Student: The target is a DUF1844 domain-containing protein from unclassified Candidatus Omnitrophota: MEASFSLFITGLMMEALLSLGELEHPVTHKKESNFQHAKLLIDTLEMLHKKTRNNLSKDEEEALNSVLYDLRMRFVSKVSEGDNK

The starting minibinder is: MPSLDELLEEMRELFMDAAEDLEGEEREEYIEEVEEVFEDYEEAAEDDEDRGIKLLYGLYRLFIIYEKYLPDEGGDEFSEVFERLNSQLLKSL

Folding the sequences together gives this model.
């Protein structure tokens, strides 16, 4: 298997979605949340975005931007749900 | 050029063909894990507004299965299909 930036980004996105409770774990079939971990994964993607500035293909840049936008929106929504306790 | 459905079928065939490299209980576990992913794909495709995310999650699960069972084998074919599927799904977010 060859290393792929886009596949690596997808992996981080999936881990973040699992940590946000957006996806059921495939073994337990439960949605569980760890917002500290989700934030770390999103911050990691932001750090990667900065370190790869001007070094990504057009498709890679668009993919990373879309992933970050989606995760940021979901994070805000999930945190807002928790604050309504 | 291939449609999303054609790429998904190509991925399924590639993973099922690779089961021939495994034996006994390991082969059975591999087949069960792979089939579970594609069953979840079929469920997601019917009514789900988050279909793209669920397909990407299936791809992620297949990558984990690949690394668990097939780390030393024929990576060029797998790499090509993983990359094409991943790229198509990310563009549709």
């Amino acid at each position: 298997m060859e290393a792929s930036f886009s596949l690596f980004i997808t992996g981080l996105m999936m881990e973040a979605l699992l940590s946000l409770g957006e996806l059921e774990h495939p073994v337990t079939h439960k949605k569980e949340s760890n917002f500290q971990h989700a934030k770390l994964l999103i911050d990691t993607l932001e750090m990667l975005h900065k370190k790869t500035r001007n070094n990504l293909s057009k498709d890679e840049e668009e993919a990373l931007n879309s992933v970050l936008y989606d995760l940021r929106m979901r994070f805000v929504s999930k945190v807002s749900e928790g604050d309504n306790k | 050029m291939p449609s999303l459905d054609e790429l998904l079928e190509e991925m399924r065939e590639l993973f099922m063909d690779a089961a021939e490299d495994l034996e006994g209980e390991e082969r059975e576990e591999y087949i069960e894990e792979v089939e579970e992913v594609f069953e979840d794909y079929e469920e997601a495709a019917e009514d789900d507004e988050d279909r793209g995310i669920k397909l990407l999650y299936g791809l992620y699960r297949l990558f984990i299965i690949y690394e668990k069972y097939l780390p030393d084998e024929g990576g060029d074919e797998f790499s090509e299909v993983f990359e094409r599927l991943n790229s198509q799904l990310l563009k549709s977010l």

Tutor: All structures and binding changes here are computed, and none is confirmed by measurement.

Student: Binder Tyr57 rests on target Met14, Leu18, Leu23 and Pro26, while Asp72 and Ser87 lack steady partners. Is predicted binding enhanced by Y57W/D72F/S87I?

Tutor: Yes, enhanced, making this the running best. Trp57 keeps those contacts except Leu18. Phe72 meets target Met1, adding a backbone hydrogen bond, and Ile87 reaches target Ser6 and Asp59. The added nonpolar contact may help, but no substitution can be credited alone.

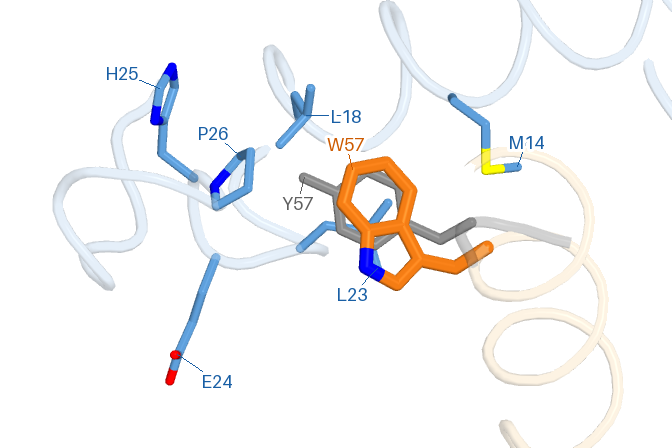
Y57W near target Met14, Leu23 and Pro26, with the old side chain gray, the new one orange and target residues blue. In every panel, a dashed line is a polar contact in that particular model; the description keeps to bonds found in a majority of the models.

Student: Binder Ser79 hydrogen-bonds to target Glu2's backbone, Glu83 bonds to target Ser4 and Ser6, and Ile87 touches target Ser6 and Asp59. What is your best estimate for S79T/E83F/I87R?

Tutor: It greatly weakens binding, by this estimate, leaving no reliable pose. Phenylalanine cannot make Glu83's hydrogen bonds, which is one possible cause.

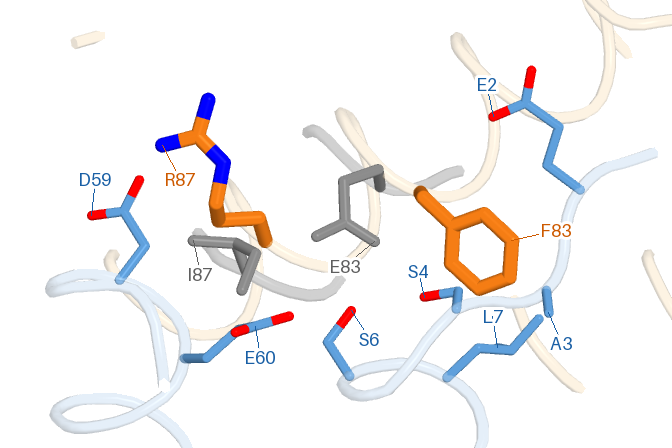
E83F and I87R laid onto the earlier pose, near target Ser4, Ser6 and Asp59.

Student: Binder Tyr60 lies on target Gly11 and Met14, and Leu90 on target Ser6, Ala63 and Val67. Will Y60W/L90N let the binder engage more strongly?

Tutor: No, less strongly, as modelled. Trp60 adds target Leu7, but Asn90 keeps only Ala63 and gains a backbone hydrogen bond to target Ser66. A polar amide may suit this largely nonpolar patch poorly.

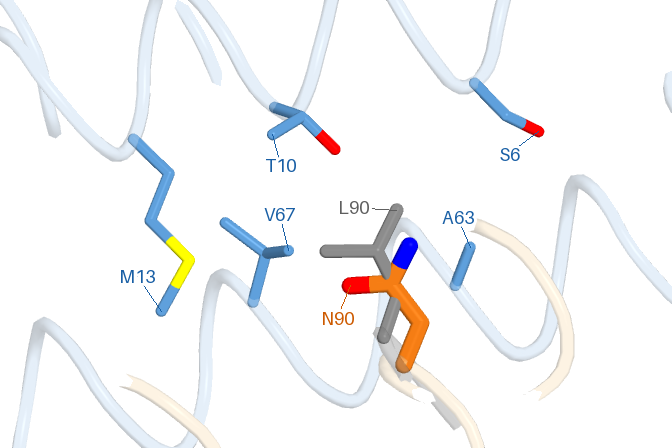
L90N near target Ser6, Ala63 and Val67.

Student: Binder Ser79 bonds to target Glu2, and Leu93 touches target Met13, Ser66 and Val67. Is S79D/L93V bad news for binding?

Tutor: No, the prediction is neutral, so the running best stays. Val93 keeps the same partners, suggesting a smaller nonpolar group suffices. Asp79 loses the hydrogen bond and sits against the like-charged Glu2.

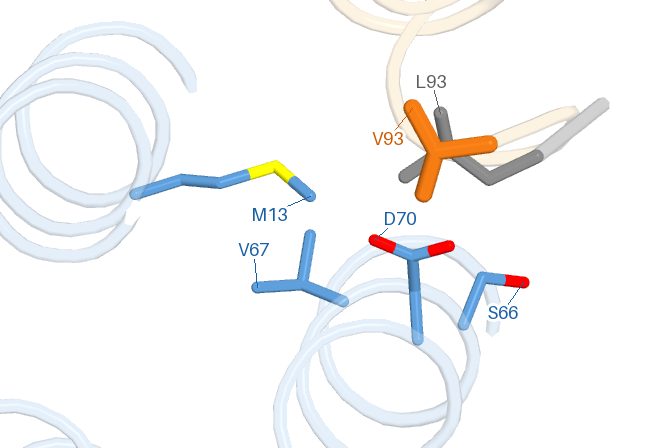
L93V near target Met13, Ser66 and Val67.

Student: Binder Glu83 bonds to target Ser4 and Ser6, and Asn86 to target Ser6 and Thr10. Claim: E83Y/N86I binds better than the running best. Agree or disagree?

Tutor: Disagree; it is predicted to bind far worse, with no dependable pose. Both polar contacts are disturbed together, so either substitution could be responsible.

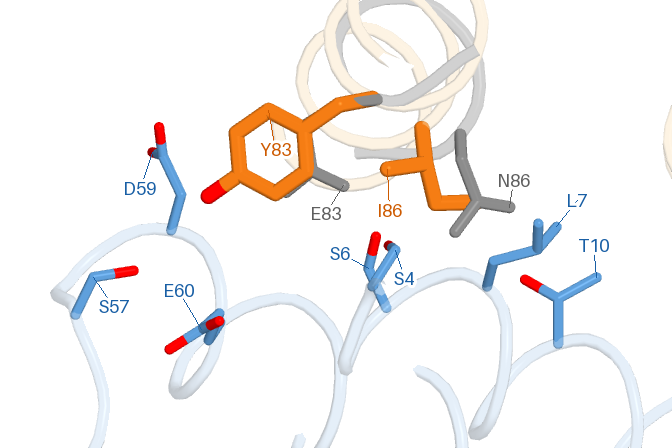
N86I and E83Y laid onto the earlier pose, near target Ser4, Ser6 and Thr10.

Student: Binder Tyr66 touches target Met1, and Lys91 forms salt bridges with target Asp59 and Glu62. Does Y66R/K91A enhance binding?

Tutor: No, predicted binding is diminished. Arg66 only grazes Met1, and Ala91 only brushes target Ala63 and Ser66. Losing the ring and the complementary charge could both cost something.

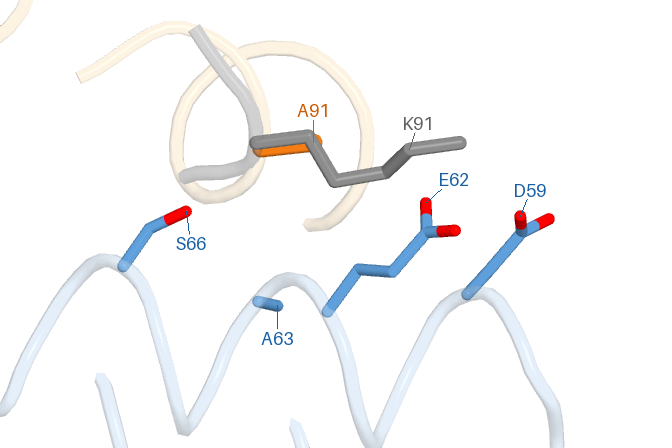
K91A near target Asp59, Glu62 and Ala63.

Student: Binder Tyr60 covers target Gly11 and Met14, and Asn86 bonds to target Ser6 and Thr10. Would you estimate that Y60H/N86L strengthens, weakens or preserves binding?

Tutor: Strengthens, by this estimate, and it becomes the running best. His60 retains only Met14, while Leu86 nestles against target Ser6, Leu7 and Thr10. Nonpolar packing may more than repay the lost hydrogen bonds.

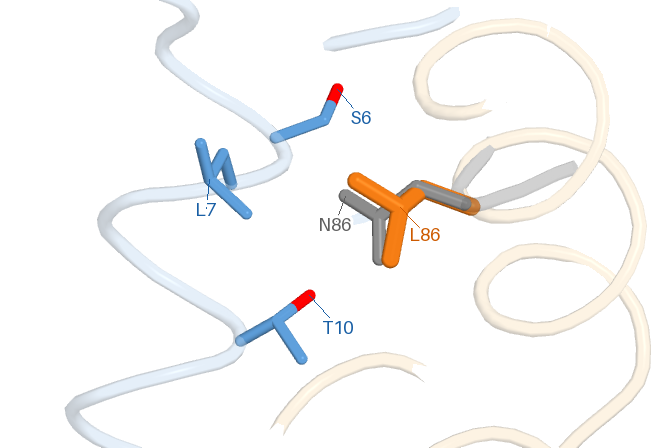
N86L near target Ser6, Leu7 and Thr10.

Student: Binder Phe63 touches target Met1 and Leu7, and Ile87 touches target Asp59. Will F63W/I87D tighten the interaction?

Tutor: No, it is expected to be much weaker, and no convincing pose emerges. Tryptophan may crowd the site, and Asp87 may repel Asp59.

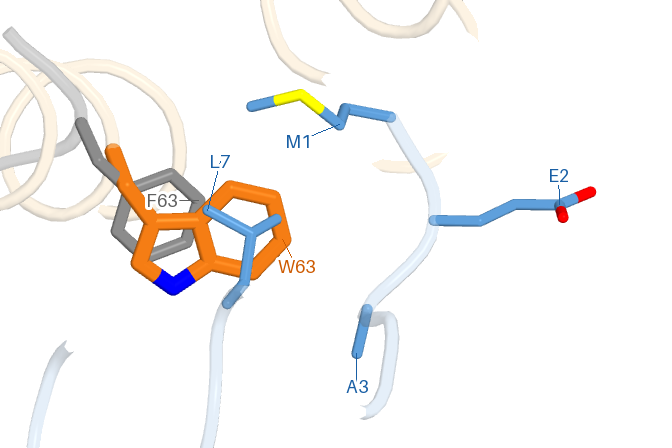
F63W near target Met1 and Leu7.

Student: Binder His60 touches target Met14, and Glu83 bonds to target Ser4 and Ser6. Is H60S/E83D bad news?

Tutor: Yes, predicted binding suffers badly, and the pose becomes uncertain. Aspartate keeps the charge but may be too short for the serines, while Ser60 offers Met14 little surface.

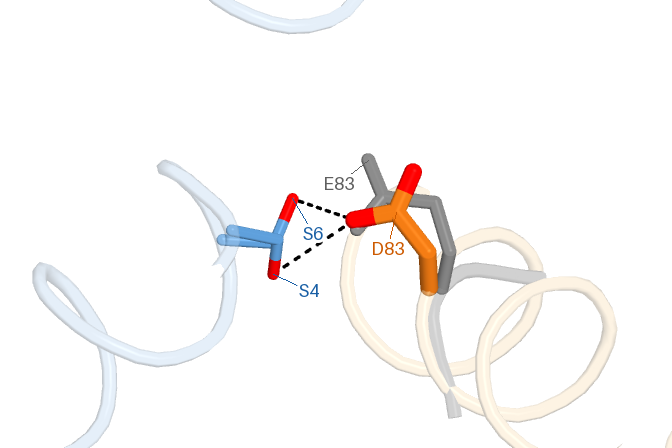
E83D near target Ser4 and Ser6.

Student: Binder Ser79 bonds to target Glu2's backbone. Claim: S79D alone beats the running best. Agree?

Tutor: Disagree; it binds far worse in the prediction. Asp79 keeps that bond and touches target Met1, but brings negative charge beside Glu2, and binder Phe72 loses its backbone bond to Met1. Repulsion is plausible, yet S79D/L93V is neutral, so the contacts don't explain so large a drop.

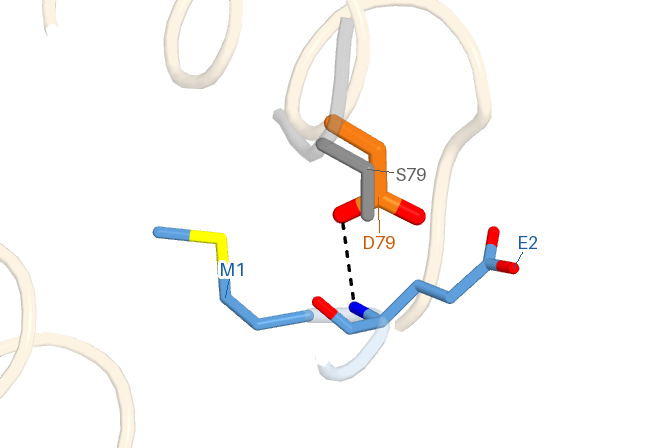
S79D near target Met1 and Glu2.

Student: Binder Tyr66 rests on target Met1, and Glu83 bonds to target Ser4 and Ser6. Is binding enhanced by Y66F/E83S?

Tutor: No, sharply diminished in the model, with no trustworthy pose. Phe66 keeps the ring, so suspicion falls on replacing Glu83, a recurring feature of mutants that lose their pose.

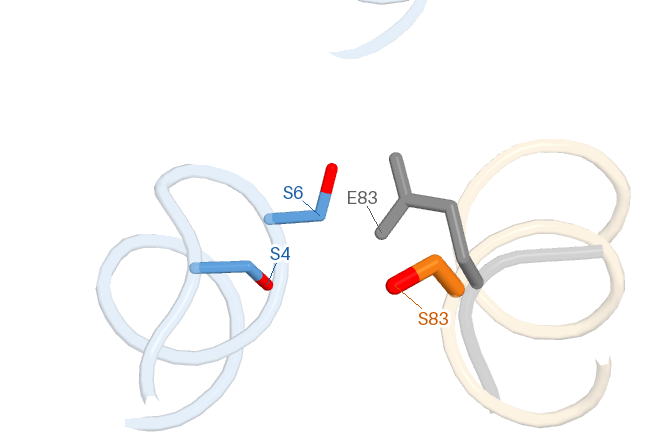
E83S near target Ser4 and Ser6.

Student: Binder Phe63 lies against target Met1 and Leu7. What is your estimate for F63S?

Tutor: It strengthens binding, by this estimate, and is the new running best. Ser63 touches only Leu7, so added contact is not the explanation. Relief of crowding is possible and would fit the F63W/I87D result.

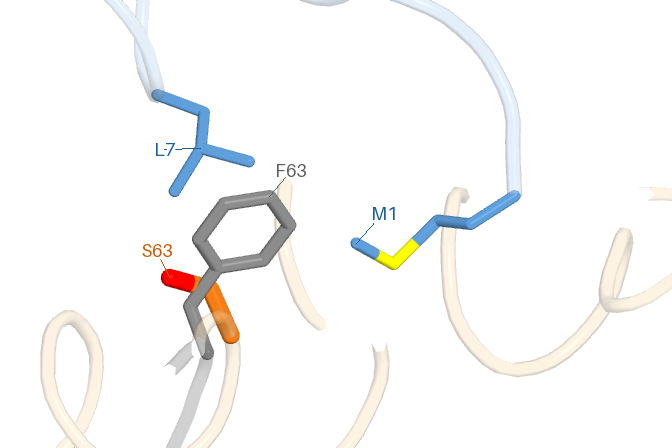
F63S near target Met1 and Leu7.

Student: Binder Ile53 sits on target Leu17, and Phe78 grazes target Met1. Will I53E/F78V bind more strongly?

Tutor: No, far less strongly by prediction, without a credible pose. Glutamate is probably a poor partner for Leu17, and shrinking Phe78 might disturb the binder's own packing.

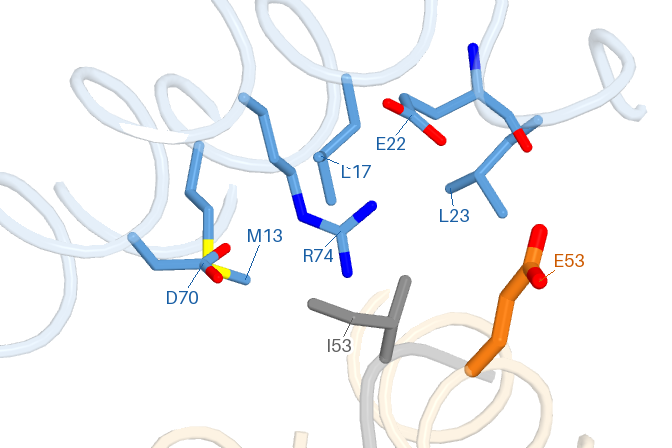
I53E near target Met13, Leu17 and Leu23.

Student: Binder Asp76 is near the like-charged target Glu2, and Leu90 touches target Ser6, Ile9 and Ala63. Is D76Y/L90W bad news?

Tutor: Yes, modelled binding suffers heavily. Tyr76 leans on Glu2, and Trp90 adds target Val67 and a hydrogen bond to target Thr10. However, binder Lys91 stops packing against target Glu62, and Leu93 leaves target Ser66. The large ring may displace its neighbors.

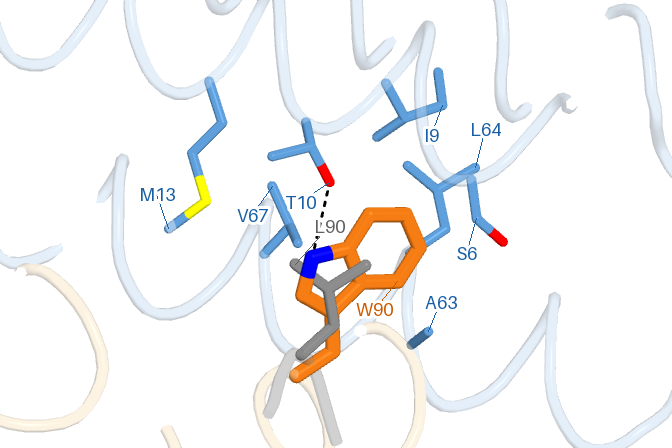
L90W near target Ile9, Thr10, Ala63 and Val67.

Student: Binder Asp76 neighbors target Glu2, and Phe82 touches target Met1. Claim: D76K/F82W is the better binder. Agree?

Tutor: Disagree; it is computed to bind far worse. Lys76 finds no steady partner despite its opposite charge. Trp82 adds target Leu7, which binder Ser63 loses. Crowding is conceivable, but the contacts leave the cause unclear.

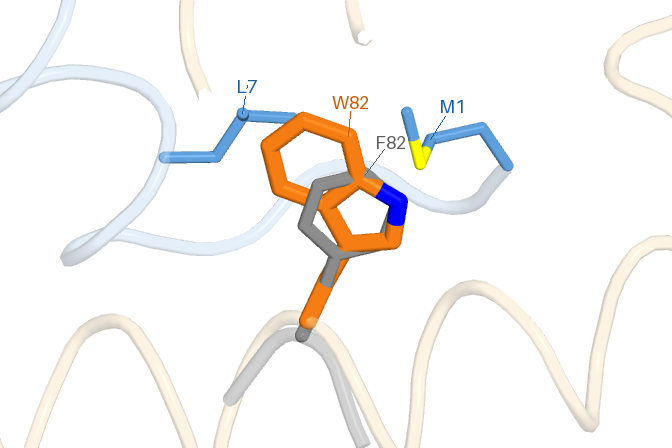
F82W near target Met1 and Leu7.

Student: Binder Trp57 covers target Met14, Leu18, Leu23 and Pro26, His60 touches target Met14, and Leu90 meets target Ser6, Ile9 and Ala63. Does W57Y/H60V/L90H enhance binding?

Tutor: No, predicted binding is greatly diminished, and the pose is unresolved. Tyr57 is compatible with the starting pose, so losing the ring at 60 or the leucine at 90 seems likelier to matter.

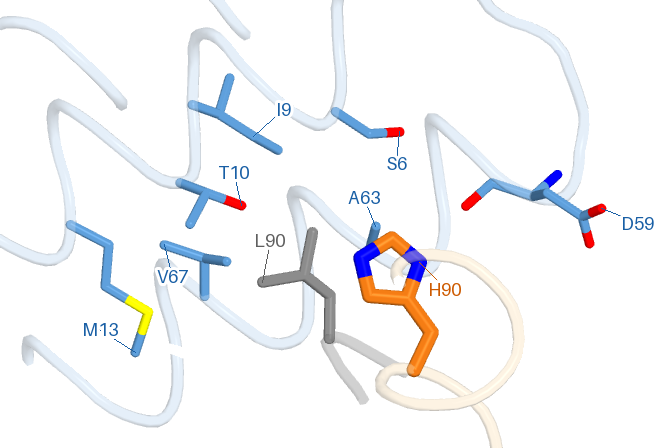
L90H laid onto the earlier pose, near target Ser6, Ile9 and Ala63.

Student: Binder His60 touches target Met14, and Val81 has no steady target partner. What is your estimate for H60Y/V81T?

Tutor: It strengthens binding, by this estimate, and becomes the running best. Tyr60 spreads across target Leu7, Thr10, Gly11 and Met14, while Thr81 stays off the interface. Binder Ser63 and Glu67 now meet target Met1, though Phe72 loses its backbone bond there. The broader ring plausibly helps, hinting that Leu86 drives the earlier Y60H/N86L gain.

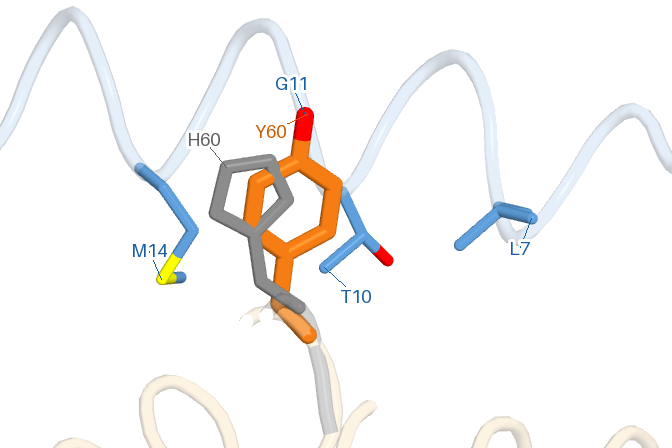
H60Y near target Leu7, Thr10, Gly11 and Met14.

Student: Binder Glu73 brushes target Met1, and Ser79 touches target Glu2 and bonds to its backbone. Will E73V/S79D engage more strongly?

Tutor: No, about as strongly in the model, so it is not kept. Val73 remains marginal, and Asp79 preserves the bond. Binder Asp76 no longer sits near Glu2, perhaps offsetting the new charge.

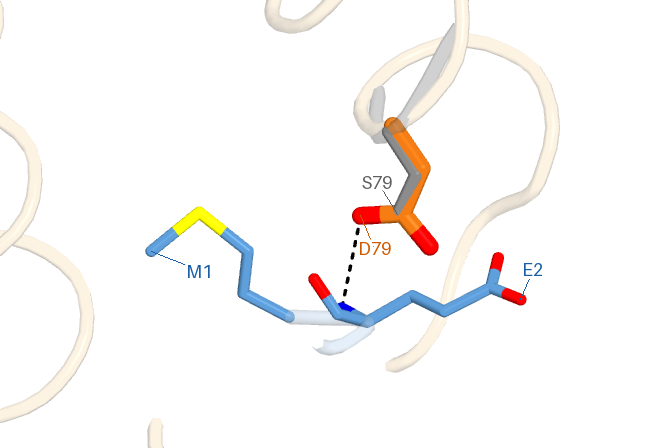
S79D near target Met1 and Glu2.

Student: Binder Met11 and Lys54 lack steady target contacts, and Ser79 bonds to target Glu2. Is M11A/K54A/S79D bad news?

Tutor: No, the predicted news is neutral, and the running best stays. Neither alanine engages the target, and Asp79 keeps the backbone bond. The cost of S79D apparently depends on the surrounding sequence.

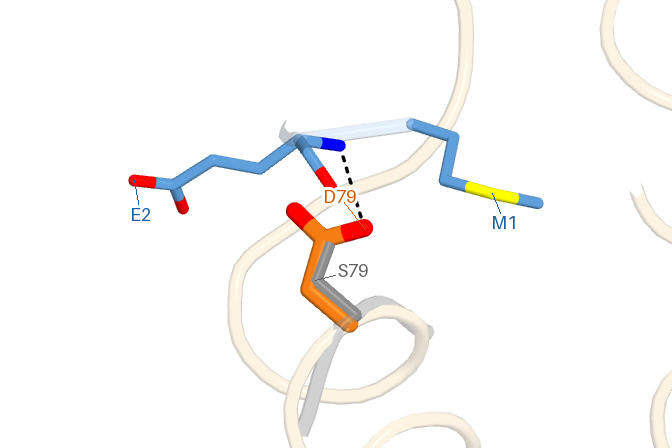
S79D beside target Met1 and Glu2.

Student: Which design is best overall?

Tutor: The one carrying Y57W/F63S/D72F/V81T/N86L/S87I, predicted to bind far better than the start and with a confidently modelled interface: MPSLDELLEEMRELFMDAAEDLEGEEREEYIEEVEEVFEDYEEAAEDDEDRGIKLLWGLYRLSIIYEKYLPFEGGDEFSETFERLLIQLLKSL

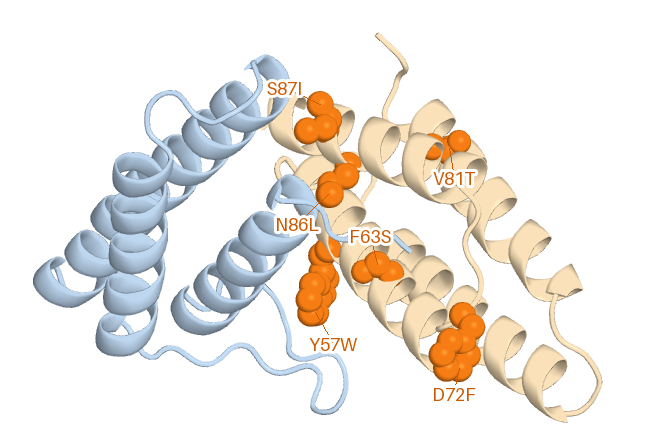
The final complex, with the target pale blue, the binder pale orange and side chains that differ from the start as orange spheres.

Student: What does this target want from a binder?

Tutor: The predictions favor broad nonpolar coverage. Binder Ile53 covers target Leu17, and the aromatic Trp57 and Tyr60 flank target Met14. Leucines at binder 86 and 90 meet target Leu7, Thr10 and Ala63, with leucine or valine at 93 against target Met13 and Val67. Around target Met1, the favored set is binder Tyr66, Phe82 and a small serine at 63.

Among polar contacts, they favor binder Glu83 bonding to target Ser4 and Ser6, Lys91 pairing with target Asp59 and Glu62, and neutral Ser79 at target Glu2's backbone. Binder Asp50 also pairs with target Arg74, though its contribution is untested.

They disfavor replacing binder Glu83, tryptophan at 63, 82 or 90, polar residues at 90, and acids at 53 or 87. Those warnings all come from combined substitutions, so the individual blame remains an inference.